Target: DUF1871 domain-containing protein, from Eubacteriales. Sequence: MLMKVRKIINEFDPLGLLPYAPPDEYEGEIRGIILFLEDNKGCDLAVLANQIFETFKRTLGVDAFRKSIEDCRQVAYKILSR
Starting antibody, heavy chain (H:) and light chain (L:), each numbered sequentially from its first residue: VH: QVQLVQSGAEVKKPGSSVKVSCKASGGFSLAFGASWVRQAPGQGLEWMGWINRKNGETNYAQKFQGRVIITADESSNTAYMELNSLKSEDTAVYYCAKNTRGYDDDTGTYYFYALSIWGQGTMVTVSS VL: DIVLTQTPLSLPVSLGDQASISCRSSQSLLDSNGDTYLHWYLQKPGQSPKLLIYKVSNRLSGVPDRFSGSGSGTDFTLKISRVEAEDLGVYFCSQSLDGSRTTFGAGTKLELK

Here is the predicted structure of the unmutated complex.
């Protein structure tokens, strides 16, 4: 689960940094998402999408985090898919 | 494309101040950290300090403490470096750079460790 | 402050040569978290510095595999297995141990003979 979530979040790359930066820029957000999934087993797409959106909005700030809830829904879909 | 764009070259007199700007563009953000590094002509790199944009915390190299002020405007995605009481030895190219951040699992905190994206540099010449 | 000493300060090469640059730290750069905070930058003529290698041996995305970093504690090496024209410039080692208070080595100029 951790490796899957890390891959998906790093591909999402909401700041557009990873082609130019080490790959651990989002490790804190990844860990927070993993803890959420462990505490909320069986959560649906909308719930996870909102958690991803609120996690990045909180940690990056509203001015830096420019991805939409719909973008986060696509990320949640990938995480919840087999 | 992702880049840091700095303000233009400046010529200053001794005793004056300079303020250099650094704006992130290309869908990229300076979230959490920017550093300033200078390079005198023909010389090496000298780190001046950083700012954590999230909380406004600053850390300055001792050599510049009391003369340098690093600030950030989150809404414009811009960091600034102001250097006061200029001397001829402050003649240099001034770079801004994005701090990389790591995550410490044991403490649950972020930290800065390297400089990943650099601006094009701003030449500041101090002469009478 | 932690002092970084680079040798040599100038390294003349022919294209295709192997190159080796040393960086020695005045104290260990190993953190209690198990990571070692020694990094390498390249500044090509007329350009800004660019990060090549972070935490001793990790190449940044897009850095060719002819670059390799190694070392531990206080002694570190950057190697280029086959120098190309685009590799010419000044190489700086850097440390960031004490909570991001960065210092740089004096630089090593890789230049054609």
């Amino acid at each position: 689960m951790l490796m899957k979530v890390r891959k998906i979040i790093n591909e999402f790359d909401p700041l557009g940094l990873l082609p130019y930066a080490p790959p651990d820029e989002y490790e804190g957000e990844i860990r927070g998402i993993i803890l959420f999934l462990e505490d909320n087993k069986g959560c649906d797409l909308a719930v996870l999408a909102n958690q991803i959106f609120e996690t990045f909005k909180r940690t990056l700030g509203v001015d830096a985090f420019r991805k939409s809830i719909e973008d986060c829904r696509q990320v949640a879909y990938k995480i919840l898919s087999r | 494309q992702v880049q840091l764009v700095q303000s233009g070259a400046e010529v200053k007199k001794p005793g004056s101040s300079v303020k250099v700007s650094c704006k992130a563009s290309g869908g990229f953000s300076l979230a959490f950290g920017a550093s300033w590094v200078r390079q005198a002509p023909g010389q090496g790199l000298e780190w001046m300090g950083w700012i954590n944009r999230k909380n406004g915390e600053t850390n300055y190299a001792q050599k510049f403490q009391g003369r340098v002020i690093i600030t950030a405007d989150e809404s414009s995605n811009t960091a600034y470096m102001e250097l006061n009481s200029l001397k001829s030895e402050d003649t240099a190219v001034y770079y801004c750079a994005k701090n990389t951040r790591g995550y410490d699992d044991d403490t649950g905190t972020y930290y800065f460790y390297a400089l990943s994206i650099w601006g094009q540099g701003t030449m500041v010449t101090v002469s009478s | 402050d932690i002092v970084l000493t680079q040798t040599p300060l100038s390294l003349p090469v022919s294209l295709g040569d192997q190159a080796s640059i040393s960086c020695r730290s005045s104290q260990s750069l190993l953190d209690s978290n198990g990571d070692t905070y020694l990094h390498w930058y390249l500044q090509k003529p007329g350009q800004s510095p660019k990060l090549l290698i972070y935490k001793v041996s990790n190449r940044l995305s897009g850095v060719p595999d002819r670059f390799s970093g190694s070392g531990s504690g206080t002694d570190f090496t950057l190697k280029i297995s086959r120098v190309e024209a685009e590799d010419l410039g000044v190489y700086f080692c850097s440390q960031s141990l004490d909570g991001s208070r960065t210092t740089f080595g004096a630089g090593t100029k890789l230049e054609l003979k």
Every structure and every binding outcome described here is computed, not measured at the bench.

## Candidate 1: H:G27D/H:T100S/H:Y113F/L:S96T

Four mutations arrive together: G27D in CDR-H1, T100S and Y113F in CDR-H3, and S96T in CDR-L3. The binding outlook is likely positive: the candidate is predicted to beat the start and becomes the best design so far. H:S100 still rests on the target's P22, as H:T100 did. H:F113 keeps its ring against target P22 and D24 but gives up the tyrosine's hydrogen bond to D24. H:27 only grazes target L15 before and after, and L:96 has no steady contact. Nothing here isolates the helpful mutation, and the contacts don't reveal it.

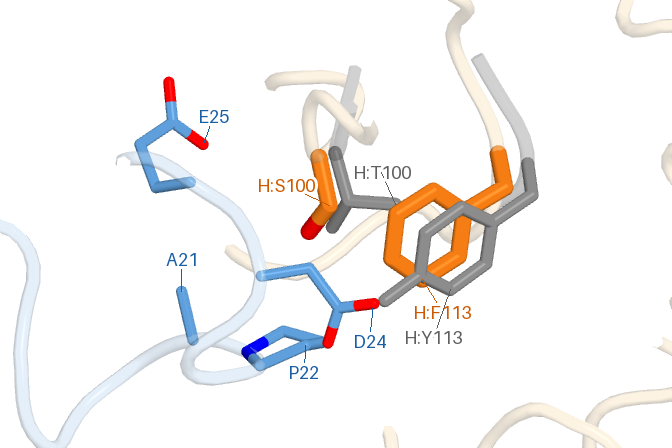
H:Y113F and H:T100S near target residues A21, P22, D24 and E25, with the old side chains in gray, the new ones in orange and the target in blue. Dashes in these pictures mark polar contacts in a single prediction; some don't hold up in repeat predictions, and the text doesn't count them.

## Candidate 2: H:L30P

This mutation changes a CDR-H1 leucine to proline. Predicted binding moves in neither direction, so H:L30 stays in the best design so far. The leucine has no steady contact with the target, and the proline only brushes A64. Elsewhere, H:Q1 settles against target Y20. A position this far from the surface offers little direct contact to win or lose, which may be why the prediction hardly moves.

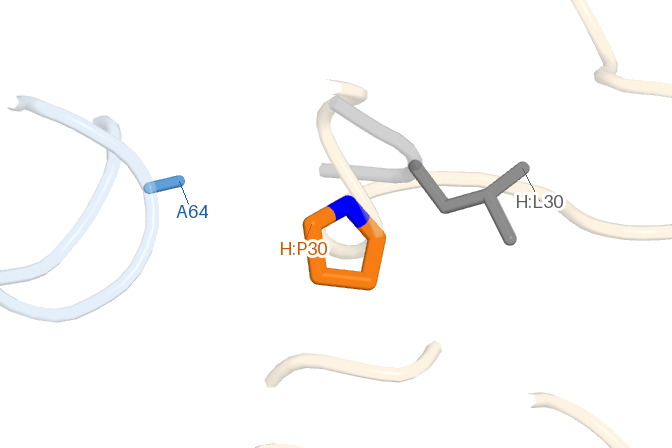
H:L30P beside target residue A64.

## Candidate 3: H:Y103R

The mutation swaps a CDR-H3 tyrosine for arginine. Computationally, this binder fares far worse than the best design so far, and the mutation is dropped. H:Y103 lies across target E27, G28 and R31, a broad aromatic contact. H:R103 stays near the same three residues but makes only slight contact with them. A likely reason is that arginine lacks the flat ring and also brings a positive charge close to target R31, which is positive too.

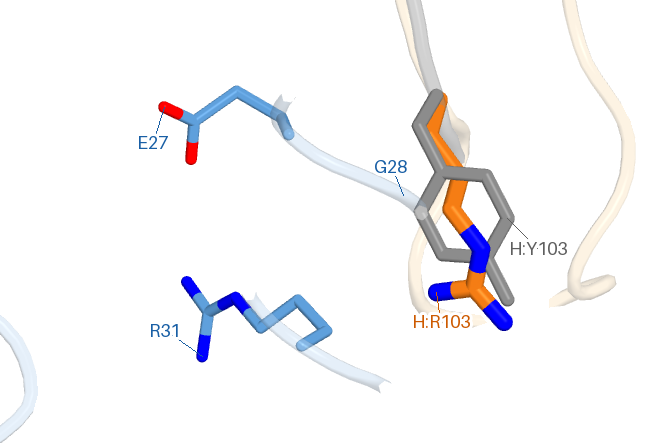
H:Y103R near target residues E27, G28 and R31.

## Candidate 4: H:S29W/H:K98L/H:D105E/L:Y54F

Here S29W falls in CDR-H1, K98L and D105E in CDR-H3, and Y54F in the light-chain framework. The binding outlook is likely strongly negative, so none of the four is kept. H:W29 reaches target A64 and R66, where H:S29 makes light contact with L15 and A64. H:L98 still packs against target L17 but cannot keep the lysine's salt bridge with E25. H:E105 retains the salt bridge with R31, and L:F54 still covers P22 and P23. The lost charge pair at H:98 may contribute, but with four mutations together the blame can't be assigned.

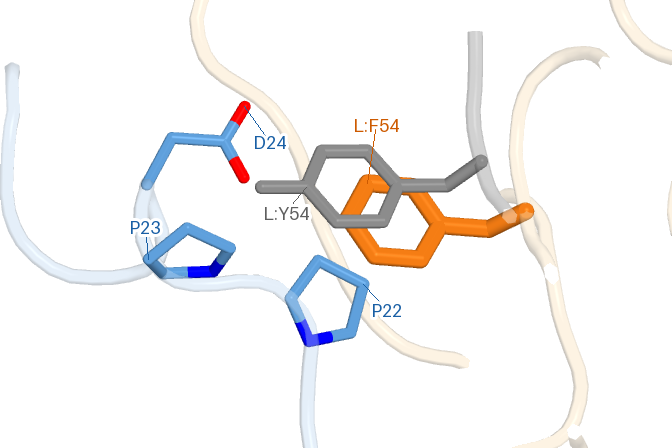
L:Y54F near target residues P22, P23 and D24.

## Candidate 5: L:K55R

A CDR-L2 lysine becomes arginine. The predicted direction for binding is flat, and the best design so far keeps its lysine. L:K55 forms a salt bridge with target D24, and L:R55 forms the same one. Both side chains are long and positively charged, which probably explains why the exchange matters so little.

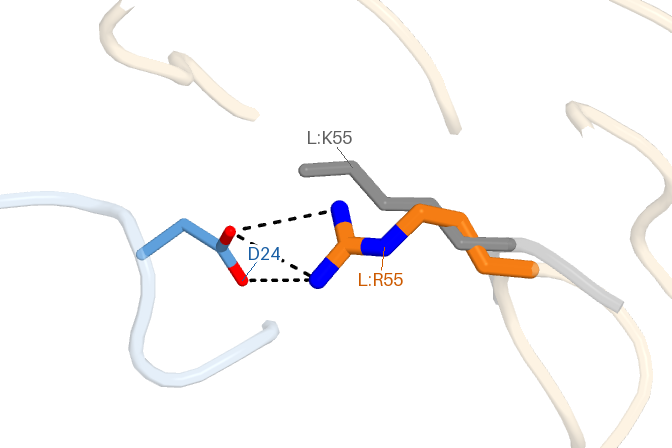
L:K55R beside target residue D24.

## Candidate 6: H:F28W

In CDR-H1, phenylalanine gives way to the larger tryptophan. Computationally, the binder compares favorably with the best design so far and replaces it, so H:W28 is carried forward. H:F28 packs on target L17, whereas H:W28 packs on G16. Next to it, H:S29 gains a backbone-to-backbone hydrogen bond with target L15. The wider aromatic surface may suit this loop of the target better, helped by that neighboring bond.

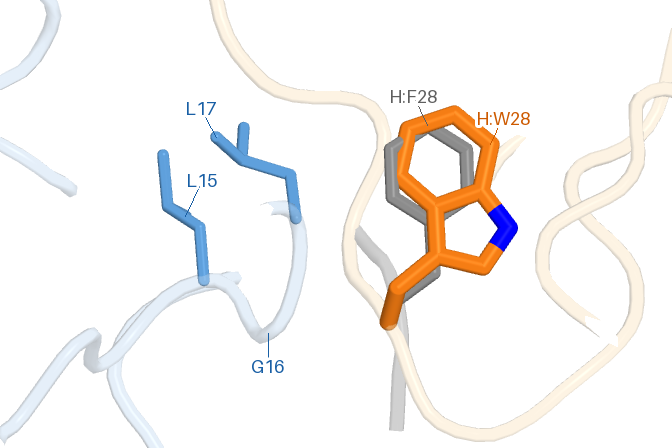
H:F28W near target residues L15, G16 and L17.

## Candidate 7: H:S29G/H:R101G/H:D105G/L:Y54R

Three mutations to glycine, S29G in CDR-H1 and R101G and D105G in CDR-H3, join Y54R in the light-chain framework. The binding outlook is likely strongly negative, and all four are discarded. In the best design so far, H:R101 forms salt bridges with target E25 and E29 plus hydrogen bonds with E25. H:D105 pairs with R31, H:S29 bonds to L15 and A64, and L:Y54 packs on P22 and P23. The model finds no trustworthy placement for the new binder, so its contacts can't be read. Glycine has no side chain to form a salt bridge, a plausible part of the loss, though no single mutation can be singled out.

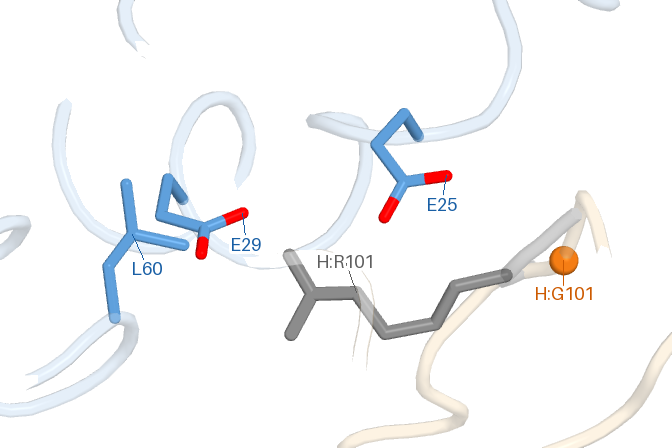
H:R101G, laid onto the earlier design's pose, near target residues E25, E29 and L60.

## Candidate 8: H:Y110R

A CDR-H3 tyrosine becomes arginine. The predicted direction for binding is sharply downward, and H:Y110 is retained. The tyrosine packs on target G28. The arginine trades that contact for a salt bridge with E29, while H:W28, H:S29 and H:A31 lose their contacts with G16 and L15. One new charge pair apparently doesn't repay the lost aromatic packing and the disturbed CDR-H1.

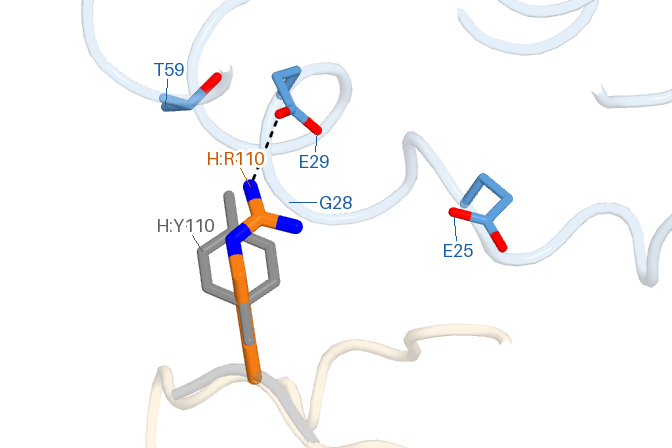
H:Y110R near target residues E25, G28, E29 and T59.

## Candidate 9: H:S100D

This CDR-H3 mutation turns a small neutral serine into aspartate. Computationally, the binder compares unfavorably with the best design so far, which keeps H:S100. Both side chains pack on target P22, but the aspartate's negative charge sits close to E25, also negative. That repulsion is a likely cause. H:R101 also loses its backbone-to-backbone hydrogen bond with E25, and the light chain loosens its hold on P22 and P23.

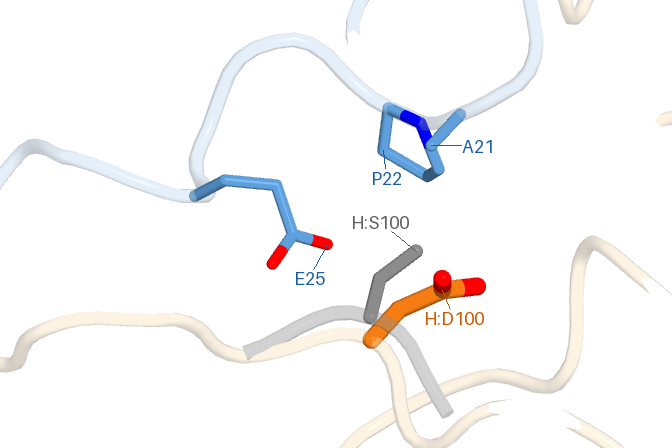
H:S100D near target residues A21, P22 and E25.

## Candidate 10: H:Y103N/H:F113L/H:S116T/L:S61L

Three CDR-H3 mutations, Y103N, F113L and S116T, are combined with S61L in CDR-L2. The binding outlook is likely strongly negative, and none is carried forward. Beforehand, H:Y103 covers target E27, G28 and R31, H:F113 covers P22 and D24, H:S116 touches A21, and L:S61 touches P19. The new complex has no dependable predicted pose, so there are no new contacts to compare. Losing two aromatic rings at once may hurt, but this candidate can't separate the four effects.

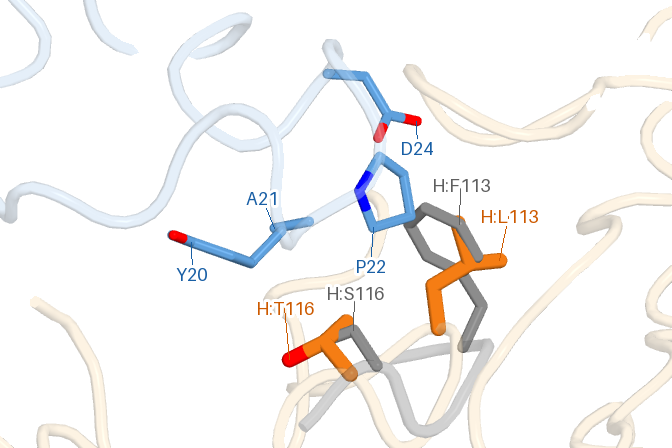
H:S116T and H:F113L near target residues Y20, A21, P22 and D24.

## Candidate 11: L:L60I

Leucine becomes isoleucine in CDR-L2, a change of shape with no change in size or charge. Predicted binding moves downward, so L:L60 stays. Both side chains pack on target Y20, A21 and P22, so the local contacts don't explain the result. Farther away, H:W28 shifts from G16 to L15, and H:S29 and H:A31 lose their contacts with L15.

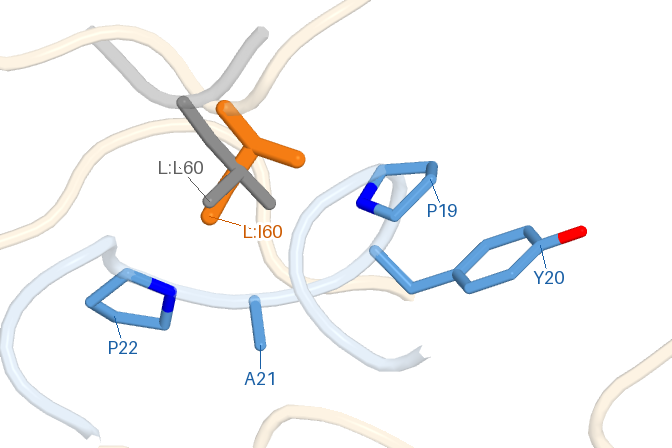
L:L60I near target residues P19, Y20, A21 and P22.

## Candidate 12: H:D27E

This CDR-H1 mutation lengthens an acidic side chain by one carbon. Computationally, the binder does worse than the best design so far, and H:D27 remains. The aspartate lightly touches target G16, while the glutamate lightly touches R66. Opposite charges might be expected to help there, but the contact is slight. Meanwhile H:W28 leaves G16 and H:S29 loses its bond to L15, so the longer side chain may be disturbing its neighbors.

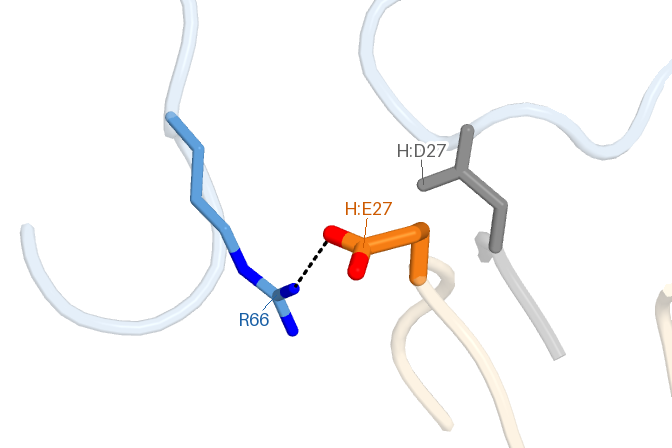
H:D27E beside target residue R66.

## Candidate 13: H:G102N

A CDR-H3 glycine acquires an asparagine side chain. The binding outlook is likely strongly negative, and the glycine is kept. H:G102 barely meets target D24, whereas H:N102 packs on it and adds a hydrogen bond. Yet H:R101 loses hydrogen bonds made by its backbone to E25, and H:S29 loses its bond to L15. The added bulk may push the loop out of place, costing more than the new contact gives.

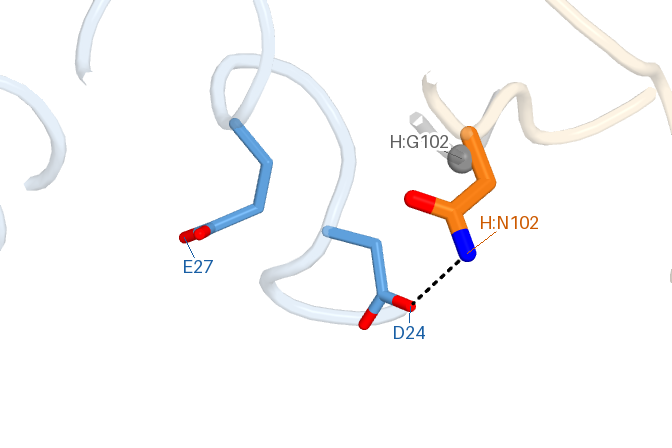
H:G102N near target residues D24 and E27.

## Candidate 14: H:W28F/H:Y103F/H:D105G/H:F113Y

W28F in CDR-H1 is tested with three CDR-H3 mutations, Y103F, D105G and F113Y. Predicted binding moves downward, and the best design so far is unchanged. H:F28 returns to target L17, H:F103 keeps the tyrosine's packing on E27, G28 and R31, and H:Y113 regains a hydrogen bond to D24. H:G105 keeps only a backbone hydrogen bond to R31 in place of a salt bridge. That lost charge pair is a reasonable suspect, but the combination leaves it unproven.

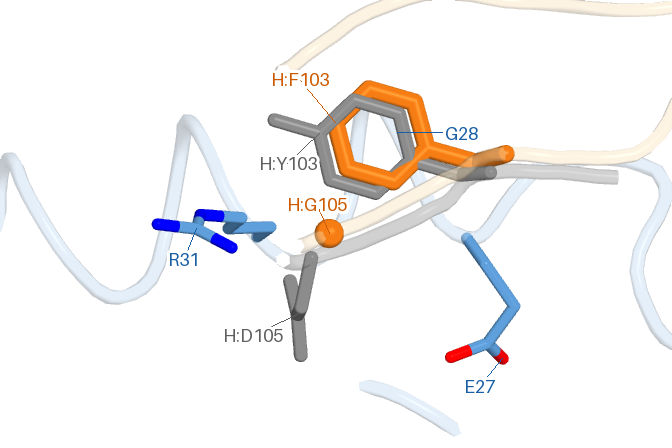
H:Y103F and H:D105G near target residues E27, G28 and R31.

## Candidate 15: H:S100E

The CDR-H3 serine that packs on target P22 becomes glutamate. Computationally, this binder falls far short of the best design so far, so H:S100 stays. No reliable pose emerges, which leaves its contacts unknown. As with aspartate at this position, a negative charge near target E25 is the likely problem, and glutamate is bulkier as well.

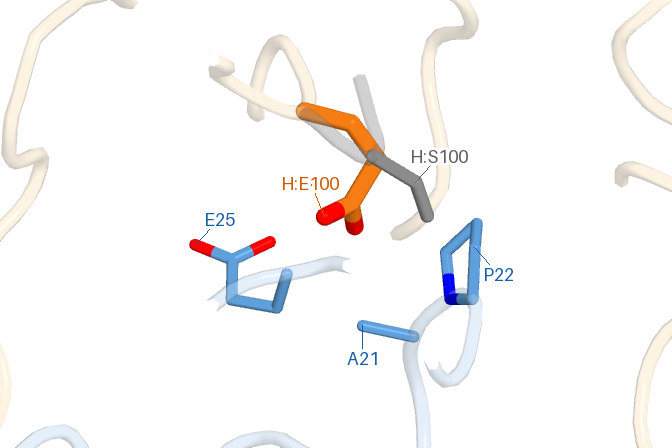
H:S100E near target residues A21, P22 and E25.

## Candidate 16: H:F113L

Now the CDR-H3 phenylalanine at 113 changes to leucine on its own. The binding outlook is likely negative, and H:F113 is retained. The phenylalanine packs on target P22 and D24, while the leucine holds only P22. Some new contacts form elsewhere, but CDR-H1 loses its hold on G16 and L15. Leucine is greasy but has no aromatic ring, so it probably covers this patch less well.

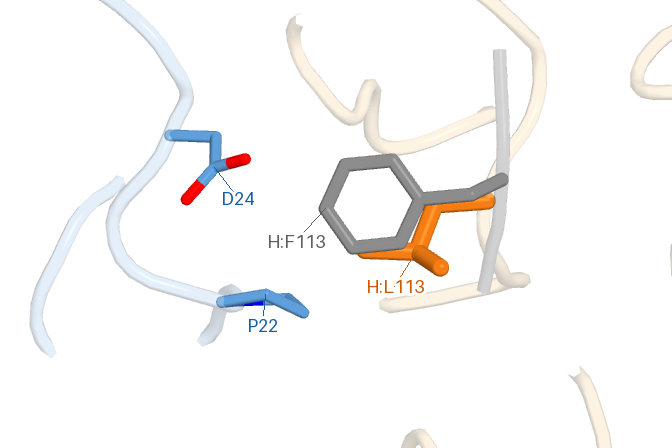
H:F113L near target residues P22 and D24.

## Candidate 17: H:L30P

The CDR-H1 proline is tried again, this time with H:W28 beside it instead of H:F28. The predicted direction for binding is upward, and the candidate becomes the best design so far, with H:P30 carried forward. Neither leucine nor proline steadily touches the target, and L:Y54 even loses its contact with P23. The contacts don't explain the gain. The different result may reflect the new neighbor at H:28, but that remains a guess.

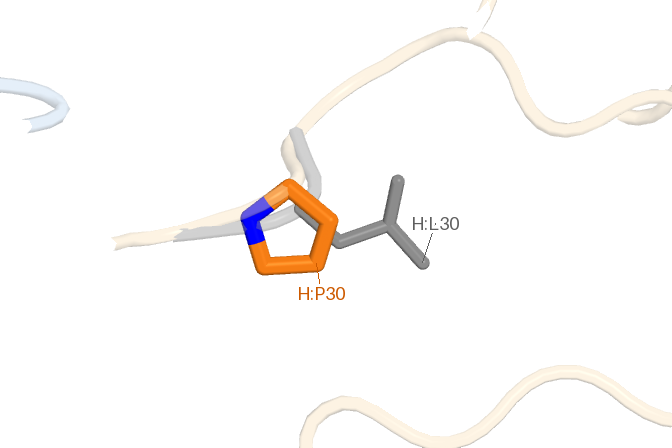
H:L30P in CDR-H1, with no target residue close enough to be drawn.

The overall best is this last candidate, predicted to bind far better than the start. It carries H:G27D/H:F28W/H:L30P/H:T100S/H:Y113F/L:S96T: VH: QVQLVQSGAEVKKPGSSVKVSCKASGDWSPAFGASWVRQAPGQGLEWMGWINRKNGETNYAQKFQGRVIITADESSNTAYMELNSLKSEDTAVYYCAKNSRGYDDDTGTYYFFALSIWGQGTMVTVSS VL: DIVLTQTPLSLPVSLGDQASISCRSSQSLLDSNGDTYLHWYLQKPGQSPKLLIYKVSNRLSGVPDRFSGSGSGTDFTLKISRVEAEDLGVYFCSQTLDGSRTTFGAGTKLELK

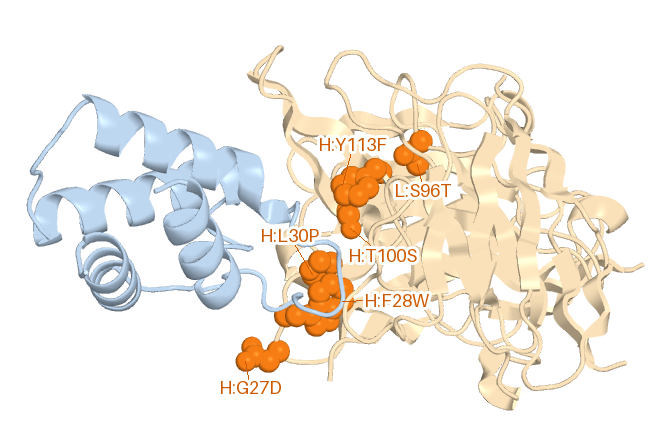
The whole final complex, with the target in pale blue, the binder in pale orange and the side chains that differ from the start as orange spheres.

## What this target wants from a binder

The predictions favor an aromatic CDR-H3. H:Y103 covers target E27, G28 and R31, H:Y110 packs on G28, and H:F113 covers P22 and D24. Arginine at H:103 or H:110 and leucine at H:113 are all predicted to weaken binding. Whether tyrosine or phenylalanine is better at H:113 stays open, because those swaps came only in combinations.

Charge should complement the target. H:K98 and H:R101 face acidic E25, with H:R101 also reaching E29, while H:D105 pairs with R31. Their replacements were tested only in groups, so their individual worth is inferred from contacts. At L:55, lysine and arginine both serve to meet D24.

Near target P22 and E25, H:100 favors a small, uncharged residue, and acidic ones are best avoided. H:102 favors glycine over asparagine, even though asparagine gains a contact. L:60 favors leucine over isoleucine against Y20, A21 and P22.

In CDR-H1, tryptophan at H:28 is favored over phenylalanine, and aspartate at H:27 over glutamate. Proline at H:30 helps only in the later background. The broader lesson is that a new contact is not a gain in itself: several candidates form one and are still predicted to bind worse, often as contacts elsewhere disappear.